Side-chain changes in an antibody Fv modelled against the chaperone NapD

The site on the chaperone NapD posed a mixed chemical problem. A helix presented acidic and basic side chains close together, next to hydrophobic residues and a neighbouring strand, so a binder had to accommodate both signs of charge while covering nonpolar surface. Structures and outcomes alike were computed rather than measured, with each shift in binding taken from a structure prediction model's assessment of the interface.

Target sequence: MSAQVIQAEQVQEPPLNILGLVVRCVPDQIGPVRQSICALRGAEIHAEDPAGKLVVTLEQLPGEPPIKAIDQIERISGVVSTSLVYHFCDA

Starting Fv: VH: DVQLQESGPSLVKPSQTLSLTCSVTGDSIRRSLWSWIRKFPGNRLEYMGYVFDSGLLYYNPSLKSRISITRDTSKNQYYLDLNSVTTEDTATYYCANYRLSYWGQGTLVTVSA VL: DIVLTQSPATLSVTPGNSVSLSCRASQSVDDYLHWYQQKSHESPRLLIKFASTRMSGIPSRFSGSGSGTDFTLSINSVETEDFGMYFCQQTSNDSSTFGGGTKLEIK

In silico complex, binder last:
């Protein structure tokens, strides 16, 4: 029954929701880009190289669209591109 | 190096389901968000929705009861189903990545009796 | 629903002159506004993302400006390959929308 959809929204334990991203930036901007990424809620940098590549995870709250997380990073000055490479959701 | 190509019927009758396939080469559809966009006669563009590998979806609210976007990662394809079409659904349909930086060629679908 | 109003609907220009195309949003979209070019018989091409960031491979004569509700695409010294349709798109909320387009044509 469609009324049971309301009950499905009452999850006792919120699922873990993590995006895996590859961020590419202008190499001499990696410092400021790192700082801007680290200021984002739930962000963690796992690797970087001098060519301007950063490997980032973002933990999301339930219902947050990945689009907004991607856009938040891609709009950072010095960022050239952001690629979503995995989405982990632990129910 | 990423290429997208739409395929499916060019003519669909009213009340039927419009079904299209987007074939992607040069990247895995398990990465990124993949979109459908349509362009009506008169040059009006409409963003229809997207899908991601995890099952994450977005549908334009104006289409919510009629649209379904699905994928088959083994074929590197994703799909559009639009139910209960009318002549107002006549448009050129495009597949594209989320950023809309890679677009398919577009396929004209005419809805006519 | 965020409405994007593009003006003018048609812009006639002699090659070599410069033009500005307007996109106005019905409410603030911050800088989540993007510009596309579509030439006859081609798919749209992303020119500018986030109001002012030019995509790789786009000539420097294209530039974007604005934030909030008023946005401009500028083309300095228009070339013959620039004629076609130009669309703006907002992605500030889940309900992404496009403007109605501006046709750039030879005068």
């Amino acid at each position: 029954m469609s009324a049971q959809v309301i009950q499905a929204e009452q999850v006792q334990e919120p699922p873990l929701n993590i995006l895996g991203l590859v961020v590419r930036c202008v190499p001499d901007q990696i410092g400021p880009v790192r700082q801007s990424i680290c200021a984002l809620r739930g962000a963690e940098i796992h690797a970087e190289d001098p060519a301007g590549k950063l490997v980032v995870t973002l933990e999301q709250l339930p219902g947050e669209p990945p689009i907004k997380a991607i856009d938040q990073i891609e709009r950072i000055s010095g960022v050239v591109s952001t690629s979503l490479v995995y989405h982990f959701c632990d129910a | 190096d990423v290429q997208l190509q739409e395929s499916g019927p060019s003519l669909v009758k009213p009340s039927q389901t419009l079904s299209l396939t987007c074939s992607v080469t040069g990247d895995s559809i398990r990465r990124s968000l993949w979109s459908w966009i349509r362009k009506f006669p008169g040059n009006r563009l409409e963003y229809m929705g997207y899908v991601f590998d995890s099952g994450l979806l977005y549908y334009n609210p104006s289409l919510k009861s009629r649209i379904s976007i699905t994928r088959d990662t083994s074929k590197n394809q994703y799909y559009l189903d639009l139910n209960s079409v009318t002549t107002e659904d006549t448009a050129t349909y495009y597949c594209a990545n989320y950023r809309l930086s890679y677009w398919g060629q577009g396929t004209l679908v005419t809805v006519s009796a | 629903d965020i409405v994007l109003t593009q003006s003018p609907a048609t812009l006639s220009v002699t090659p070599g002159n410069s033009v500005s195309l307007s996109c106005r949003a019905s409410q603030s979209v911050d800088d989540y506004l993007h510009w596309y070019q579509q030439k006859s018989h081609e798919s749209p091409r992303l020119l500018i993302k986030f109001a002012s960031t030019r995509m790789s491979g786009i000539p420097s004569r294209f530039s974007g400006s604005g934030s909030g509700t008023d946005f401009t695409l500028s083309i300095n010294s228009v070339e013959t390959e620039d004629f076609g349709m130009y669309f703006c798109q907002q992605t500030s909320n889940d309900s992404s929308t496009f403007g109605g387009g501006t046709k750039l044509e030879i005068k």

Numbering is sequential along each chain and follows no antibody scheme. Binder residues carry the prefix VH or VL, and all others belong to NapD. In the starting model, VH lay against P66 and I67 on the helix and L84, Y86 and H87 on the strand, while both chains engaged the charged helical face formed by K68, D71, E74 and R75. Each candidate was made from the baseline, the best design up to that point, and compared with it.

The first candidate carried VH F52K, replacing a CDR-H2 phenylalanine that rested against L84, Y86 and H87. Predicted affinity fell sharply, and the change was dropped. The model could not place the binder reliably, so no new contacts could be read. A flexible, charged lysine was probably a poor substitute for a flat ring on this largely nonpolar patch.

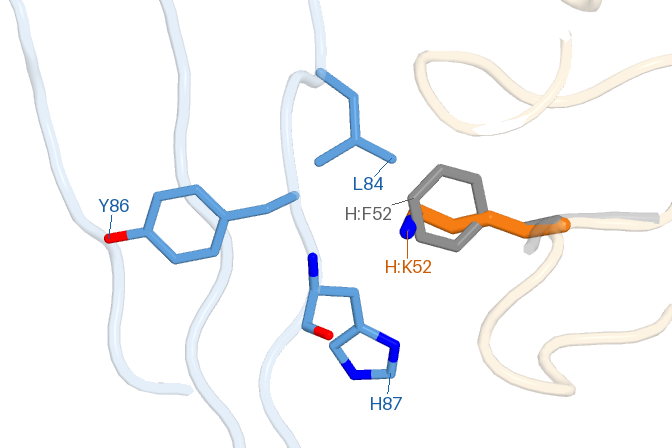
VH F52K laid onto the baseline pose near L84, Y86 and H87, with the old side chain gray, the new one orange and target residues blue. In every panel, a dashed line is a polar contact in that particular model; only those that persist from model to model count as bonds in the text.

VH F52M was next combined with VL Y32W, which replaced a CDR-L1 tyrosine that lay against D71 and R75 and hydrogen-bonded to the latter. This was a much poorer predicted binder, and neither change was kept. No dependable complex emerged. Loss of the ring over the strand was a plausible cause, but the two changes could not be separated.

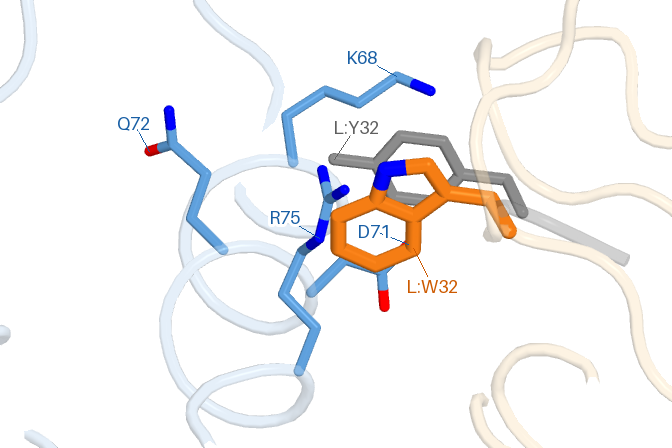
VL Y32W laid onto the baseline pose, with K68, D71, Q72 and R75.

VL N93D put a negative charge on a CDR-L3 residue that only grazed K68. Predicted binding stayed about level, so the baseline stood. The aspartate brushed P65 and formed no salt bridge with K68, which suggested that it was poorly placed to exploit the nearby charge.

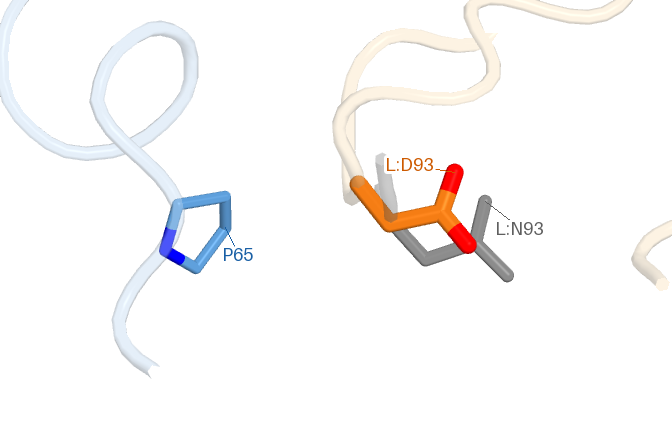
VL N93D near P65, with the previous binder laid onto the new pose.

Another candidate paired VH F52Q, at the ring covering the strand, with VL Y32F, which removed the tyrosine hydroxyl beside R75. Together they were predicted to diminish binding severely and were discarded. The binding mode was too uncertain to interpret. Losing the VH ring, the VL hydrogen bond or both could have been responsible.

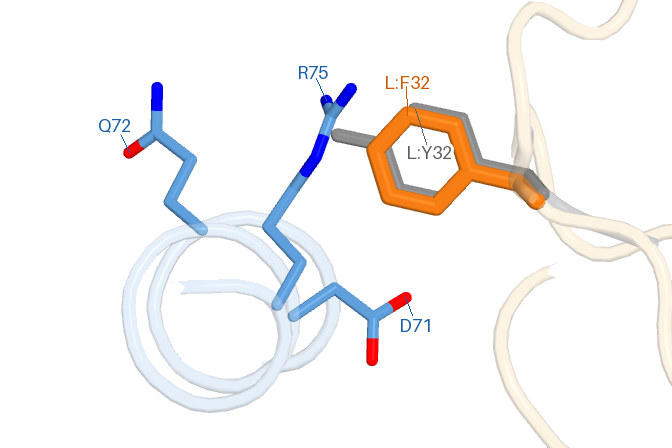
VL Y32F laid onto the baseline pose, with D71, Q72 and R75.

VL S92D altered a CDR-L3 serine whose backbone hydrogen-bonded to K68. The change was predicted to strengthen binding and entered the baseline. The aspartate kept the backbone bond and added a salt bridge with K68, the likely source of the gain. The same charge one position along had made no difference, so placement appeared to matter more than net charge.

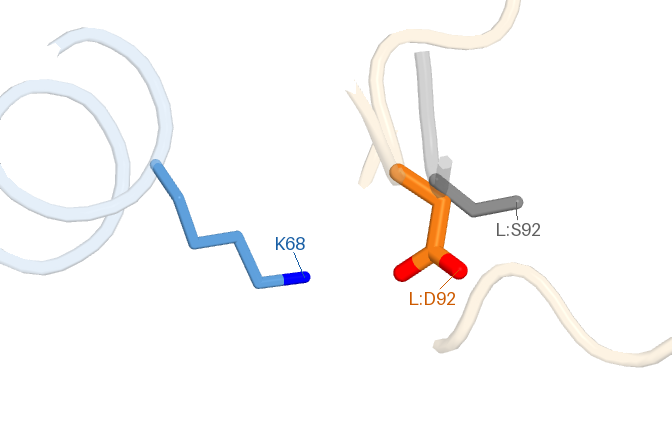
VL S92D beside K68.

VL F50Q replaced the CDR-L2 phenylalanine lying across D71, E74 and R75. Predicted affinity fell, and the phenylalanine stayed. Glutamine still touched D71 and hydrogen-bonded to its backbone, but no longer covered E74 or R75, and VH contacts around P66 and I67 rearranged. Charged side chains have hydrocarbon stems, and a new polar bond apparently did not make up for the nonpolar cover lost over them.

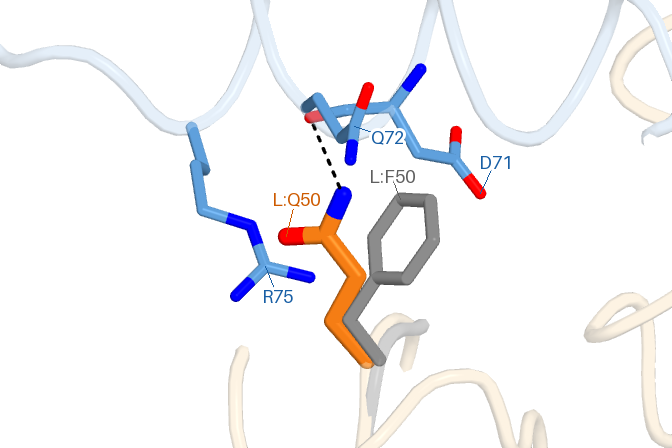
VL F50Q near D71, Q72 and R75, with the previous binder laid onto the new pose.

VH F52L exchanged the ring, which in this baseline spanned L84, V85, Y86 and H87, for a branched aliphatic group. The candidate was a poorer predicted binder and was set aside. The pose shifted, leaving leucine against P66 and H87, while the backbone hydrogen bond from VH S32 to L84 and the salt bridge from VL K49 to E74 disappeared. Hydrophobicity alone seemed insufficient, perhaps because the broad ring also positioned the binder along the strand.

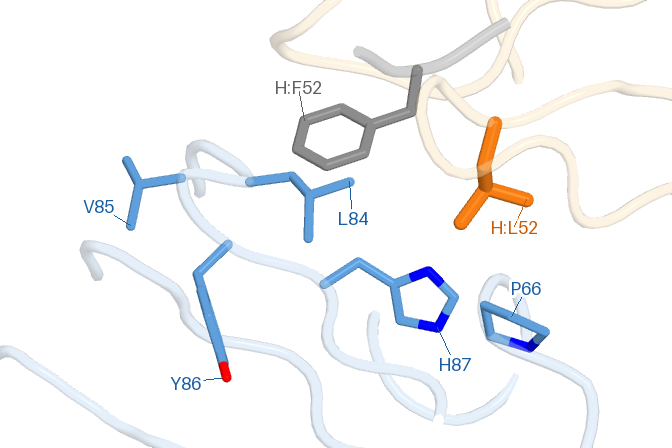
VH F52L with P66, L84, V85, Y86 and H87.

VL D31T and VL F50V were introduced together, removing a salt bridge with R75 and the ring over D71, E74 and R75. Predicted affinity was essentially unchanged, and the pair was not adopted. Threonine hydrogen-bonded to R75, valine contacted D71, and VH Y98 gained contacts with P66 and the I67 backbone, while some other VH contacts were lost. These exchanges may have balanced out. In this combination at least, neither the salt bridge nor the ring was indispensable.

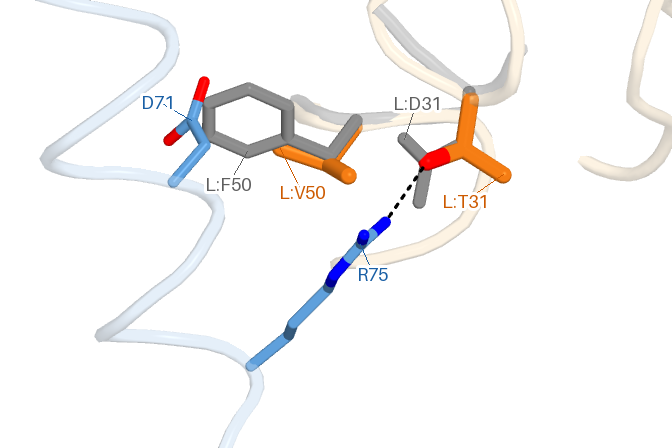
VL F50V and VL D31T near D71 and R75, with the previous binder laid onto the new pose.

VH R99G removed a CDR-H3 arginine that formed salt bridges with both D71 and E74 and also lay against E74. Binding was predicted to weaken greatly, so the arginine was retained. No trustworthy arrangement of the complex was found. The two acids had probably lost their main counter-charge, although glycine could also have loosened the loop.

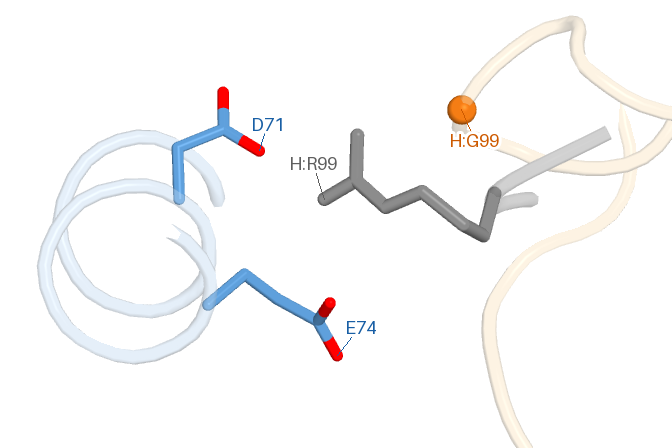
VH R99G with D71 and E74.

VL F50N placed a short amide where the phenylalanine covered D71, E74 and R75. It was predicted to diminish binding and was not carried forward. Asparagine made only glancing contact with D71 and R75, and hydrogen bonds to the backbones of L84 and V80 were lost elsewhere. As with glutamine, a polar amide seemed to offer too little nonpolar surface here.

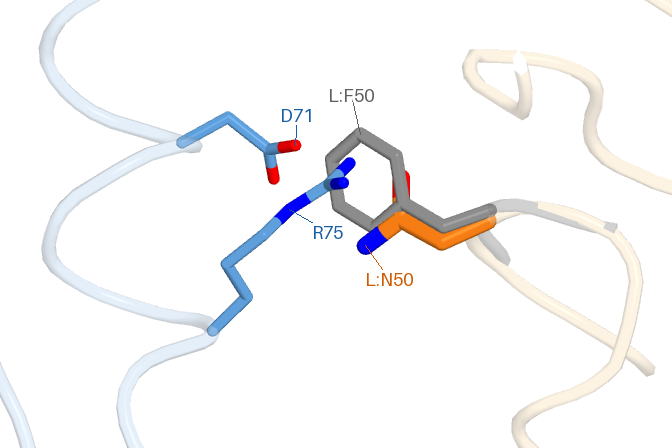
VL F50N near D71 and R75, with the previous binder laid onto the new pose.

VH F52L was then combined with VL F50H, changing both the phenylalanine on the strand and the one on the charged helical face. Predicted affinity dropped, leaving the baseline in place. In a shifted pose, histidine hydrogen-bonded to D71 and lay against R75, but leucine had no consistent partner. Since VH F52L had been unfavorable alone, the histidine could not be judged separately.

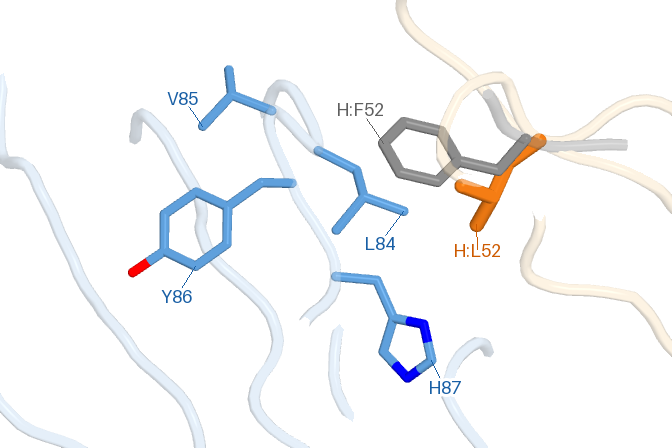
VH F52L with L84, V85, Y86 and H87.

VH F52Y added a hydroxyl to the ring spanning L84 through H87. The predicted effect on binding was negligible, and phenylalanine was kept. Tyrosine remained against L84 and H87. The backbone bond to L84 passed from VH S32 to VH R31, and the hydrogen bond to H87 from VH S54 to VH D53. Of the replacements at this position, only this aromatic one was tolerated, consistent with a need for a ring.

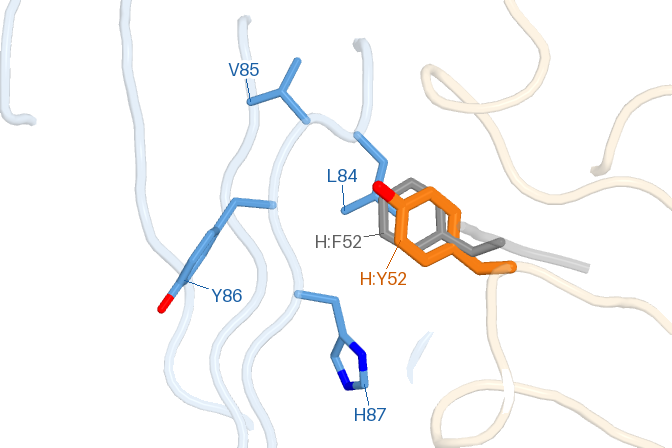
VH F52Y with L84, V85, Y86 and H87.

VH Y98W and VH R99M changed adjacent CDR-H3 residues. The tyrosine had contacted I67 and D71, hydrogen-bonding to the latter, and the arginine had paired with D71 and E74. The result was a far poorer predicted binder, and both changes were rejected. Its placement on NapD was unresolved. Loss of the positive charge would fit the glycine result, though the bulkier tryptophan may have contributed.

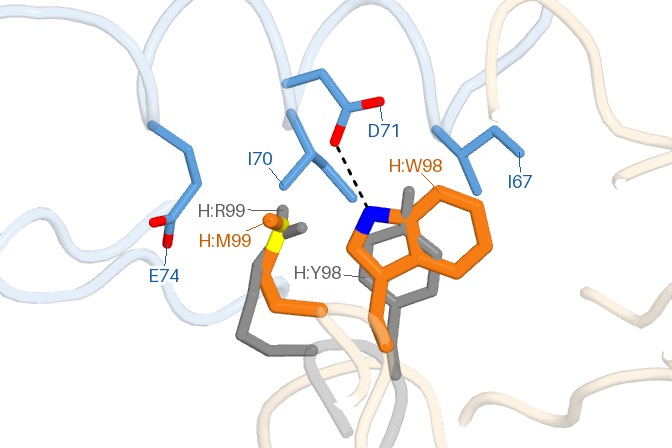
VH Y98W and VH R99M with I67, I70, D71 and E74.

VH Y50L replaced a CDR-H2 tyrosine that rested on I67. Predicted affinity fell steeply, so the tyrosine remained. The model offered no reliable complex to inspect. Although leucine is chemically suited to isoleucine, it may have lacked the reach or flat shape needed to fill this space and support neighbouring binder residues.

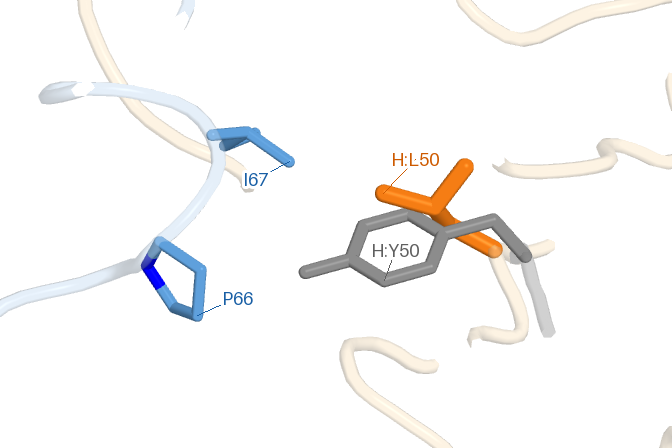
VH Y50L laid onto the baseline pose, with P66 and I67.

VH R31N shortened and neutralized a CDR-H1 residue in marginal contact with L84 and V85. This change was predicted to boost binding and joined VL S92D in the baseline. Asparagine only skimmed S83, L84 and V85, and VH D53 took over the hydrogen bond to H87 from VH S54. The contacts did not clearly explain the gain, though a compact, neutral residue may have sat more easily beside the strand.

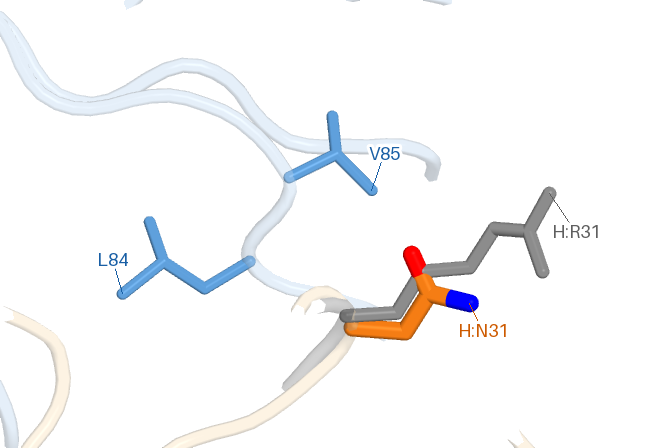
VH R31N with L84 and V85.

VH Y50W enlarged the aromatic side chain resting on I67. Predicted binding held roughly steady, and the change was not taken up. Tryptophan preserved the I67 contact, while the hydrogen bond to H87 returned to VH S54. Together with the leucine result, this suggested that the position needed an aromatic ring but gained nothing from a larger one.

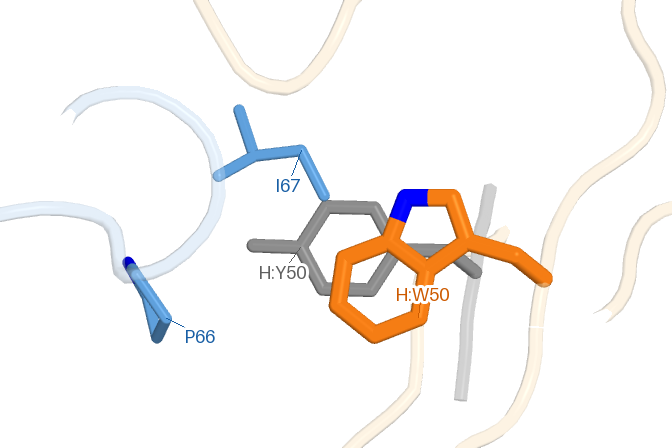
VH Y50W with P66 and I67.

VH Y98H put a smaller, more polar ring in place of the tyrosine, which in this baseline lay against I67. The candidate was neither a better nor a poorer predicted binder to any clear degree, and the baseline was unchanged. Histidine made only light contact with I67, I70, E74 and T82. Close packing here therefore seemed less important than the neighbouring arginine.

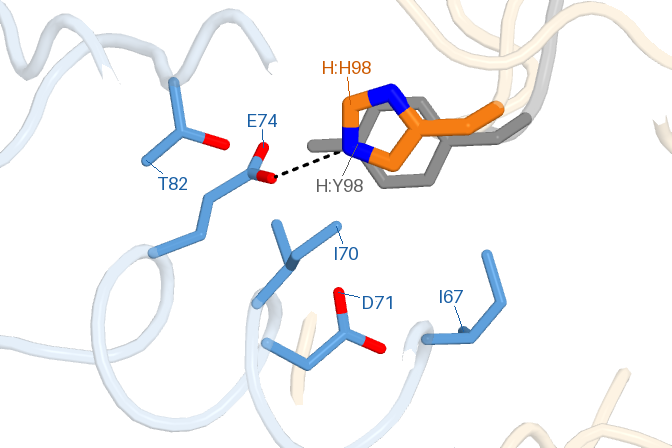
VH Y98H with I67, I70, D71, E74 and T82.

VL Y32W was combined with VL F50Y, changing the tyrosine then lying on K68, D71 and R75 and the phenylalanine on D71, E74 and R75. Predicted affinity rose markedly, and both changes were adopted. Tryptophan extended its coverage to Q72, while the new tyrosine lay against D71 and R75 and hydrogen-bonded to D71. VH N31 also settled against S83 and formed a backbone hydrogen bond with L84, although the VL K49 salt bridge with E74 and the VH D53 bond to H87 were lost. Broader aromatic cover with an added polar bond probably suited the helix, but neither change was tested alone. The result also suggested that VH F52M had been the liability in the earlier pairing with VL Y32W.

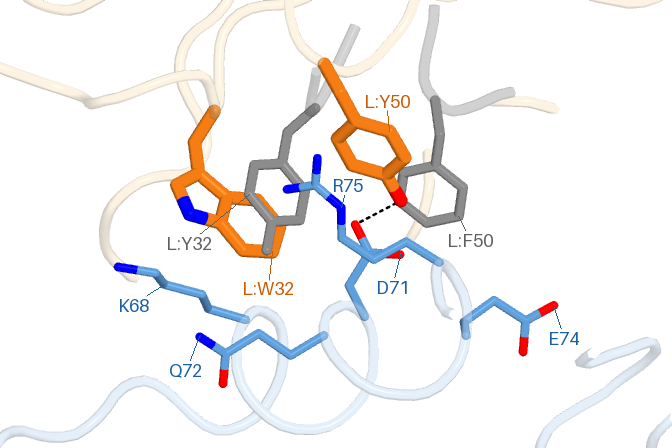
VL Y32W and VL F50Y with K68, D71, Q72, E74 and R75.

The best design overall thus carried VH R31N, VL Y32W, VL F50Y and VL S92D. It was a much better predicted binder than the starting Fv, and its interface was modelled with confidence.

Final Fv: VH: DVQLQESGPSLVKPSQTLSLTCSVTGDSIRNSLWSWIRKFPGNRLEYMGYVFDSGLLYYNPSLKSRISITRDTSKNQYYLDLNSVTTEDTATYYCANYRLSYWGQGTLVTVSA VL: DIVLTQSPATLSVTPGNSVSLSCRASQSVDDWLHWYQQKSHESPRLLIKYASTRMSGIPSRFSGSGSGTDFTLSINSVETEDFGMYFCQQTDNDSSTFGGGTKLEIK

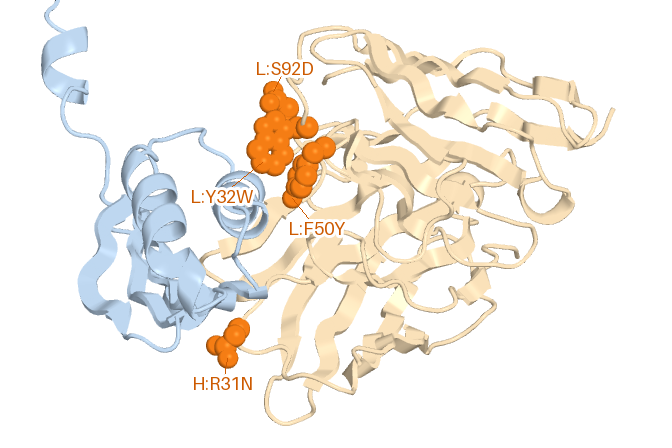
The whole final complex, with NapD pale blue, the binder pale orange and side chains that differ from the start shown as orange spheres.

Overall, the predictions favored aromatic rings on the nonpolar part of NapD and precisely placed charges on its helix. The interface was carried by phenylalanine or tyrosine at VH 52 against L84 and H87, tyrosine or tryptophan at VH 50 against I67, and arginine at VH 99 paired with D71 and E74. Predicted binding improved with aspartate at VL 92 opposite K68, asparagine at VH 31 beside the strand, and the combination of tryptophan at VL 32 and tyrosine at VL 50 across the charged face. VH 98 accepted histidine and VL 93 accepted aspartate without predicted benefit. The predictions argued against non-aromatic residues at VH 50 or VH 52, removal of the VH 99 arginine, and asparagine or glutamine at VL 50.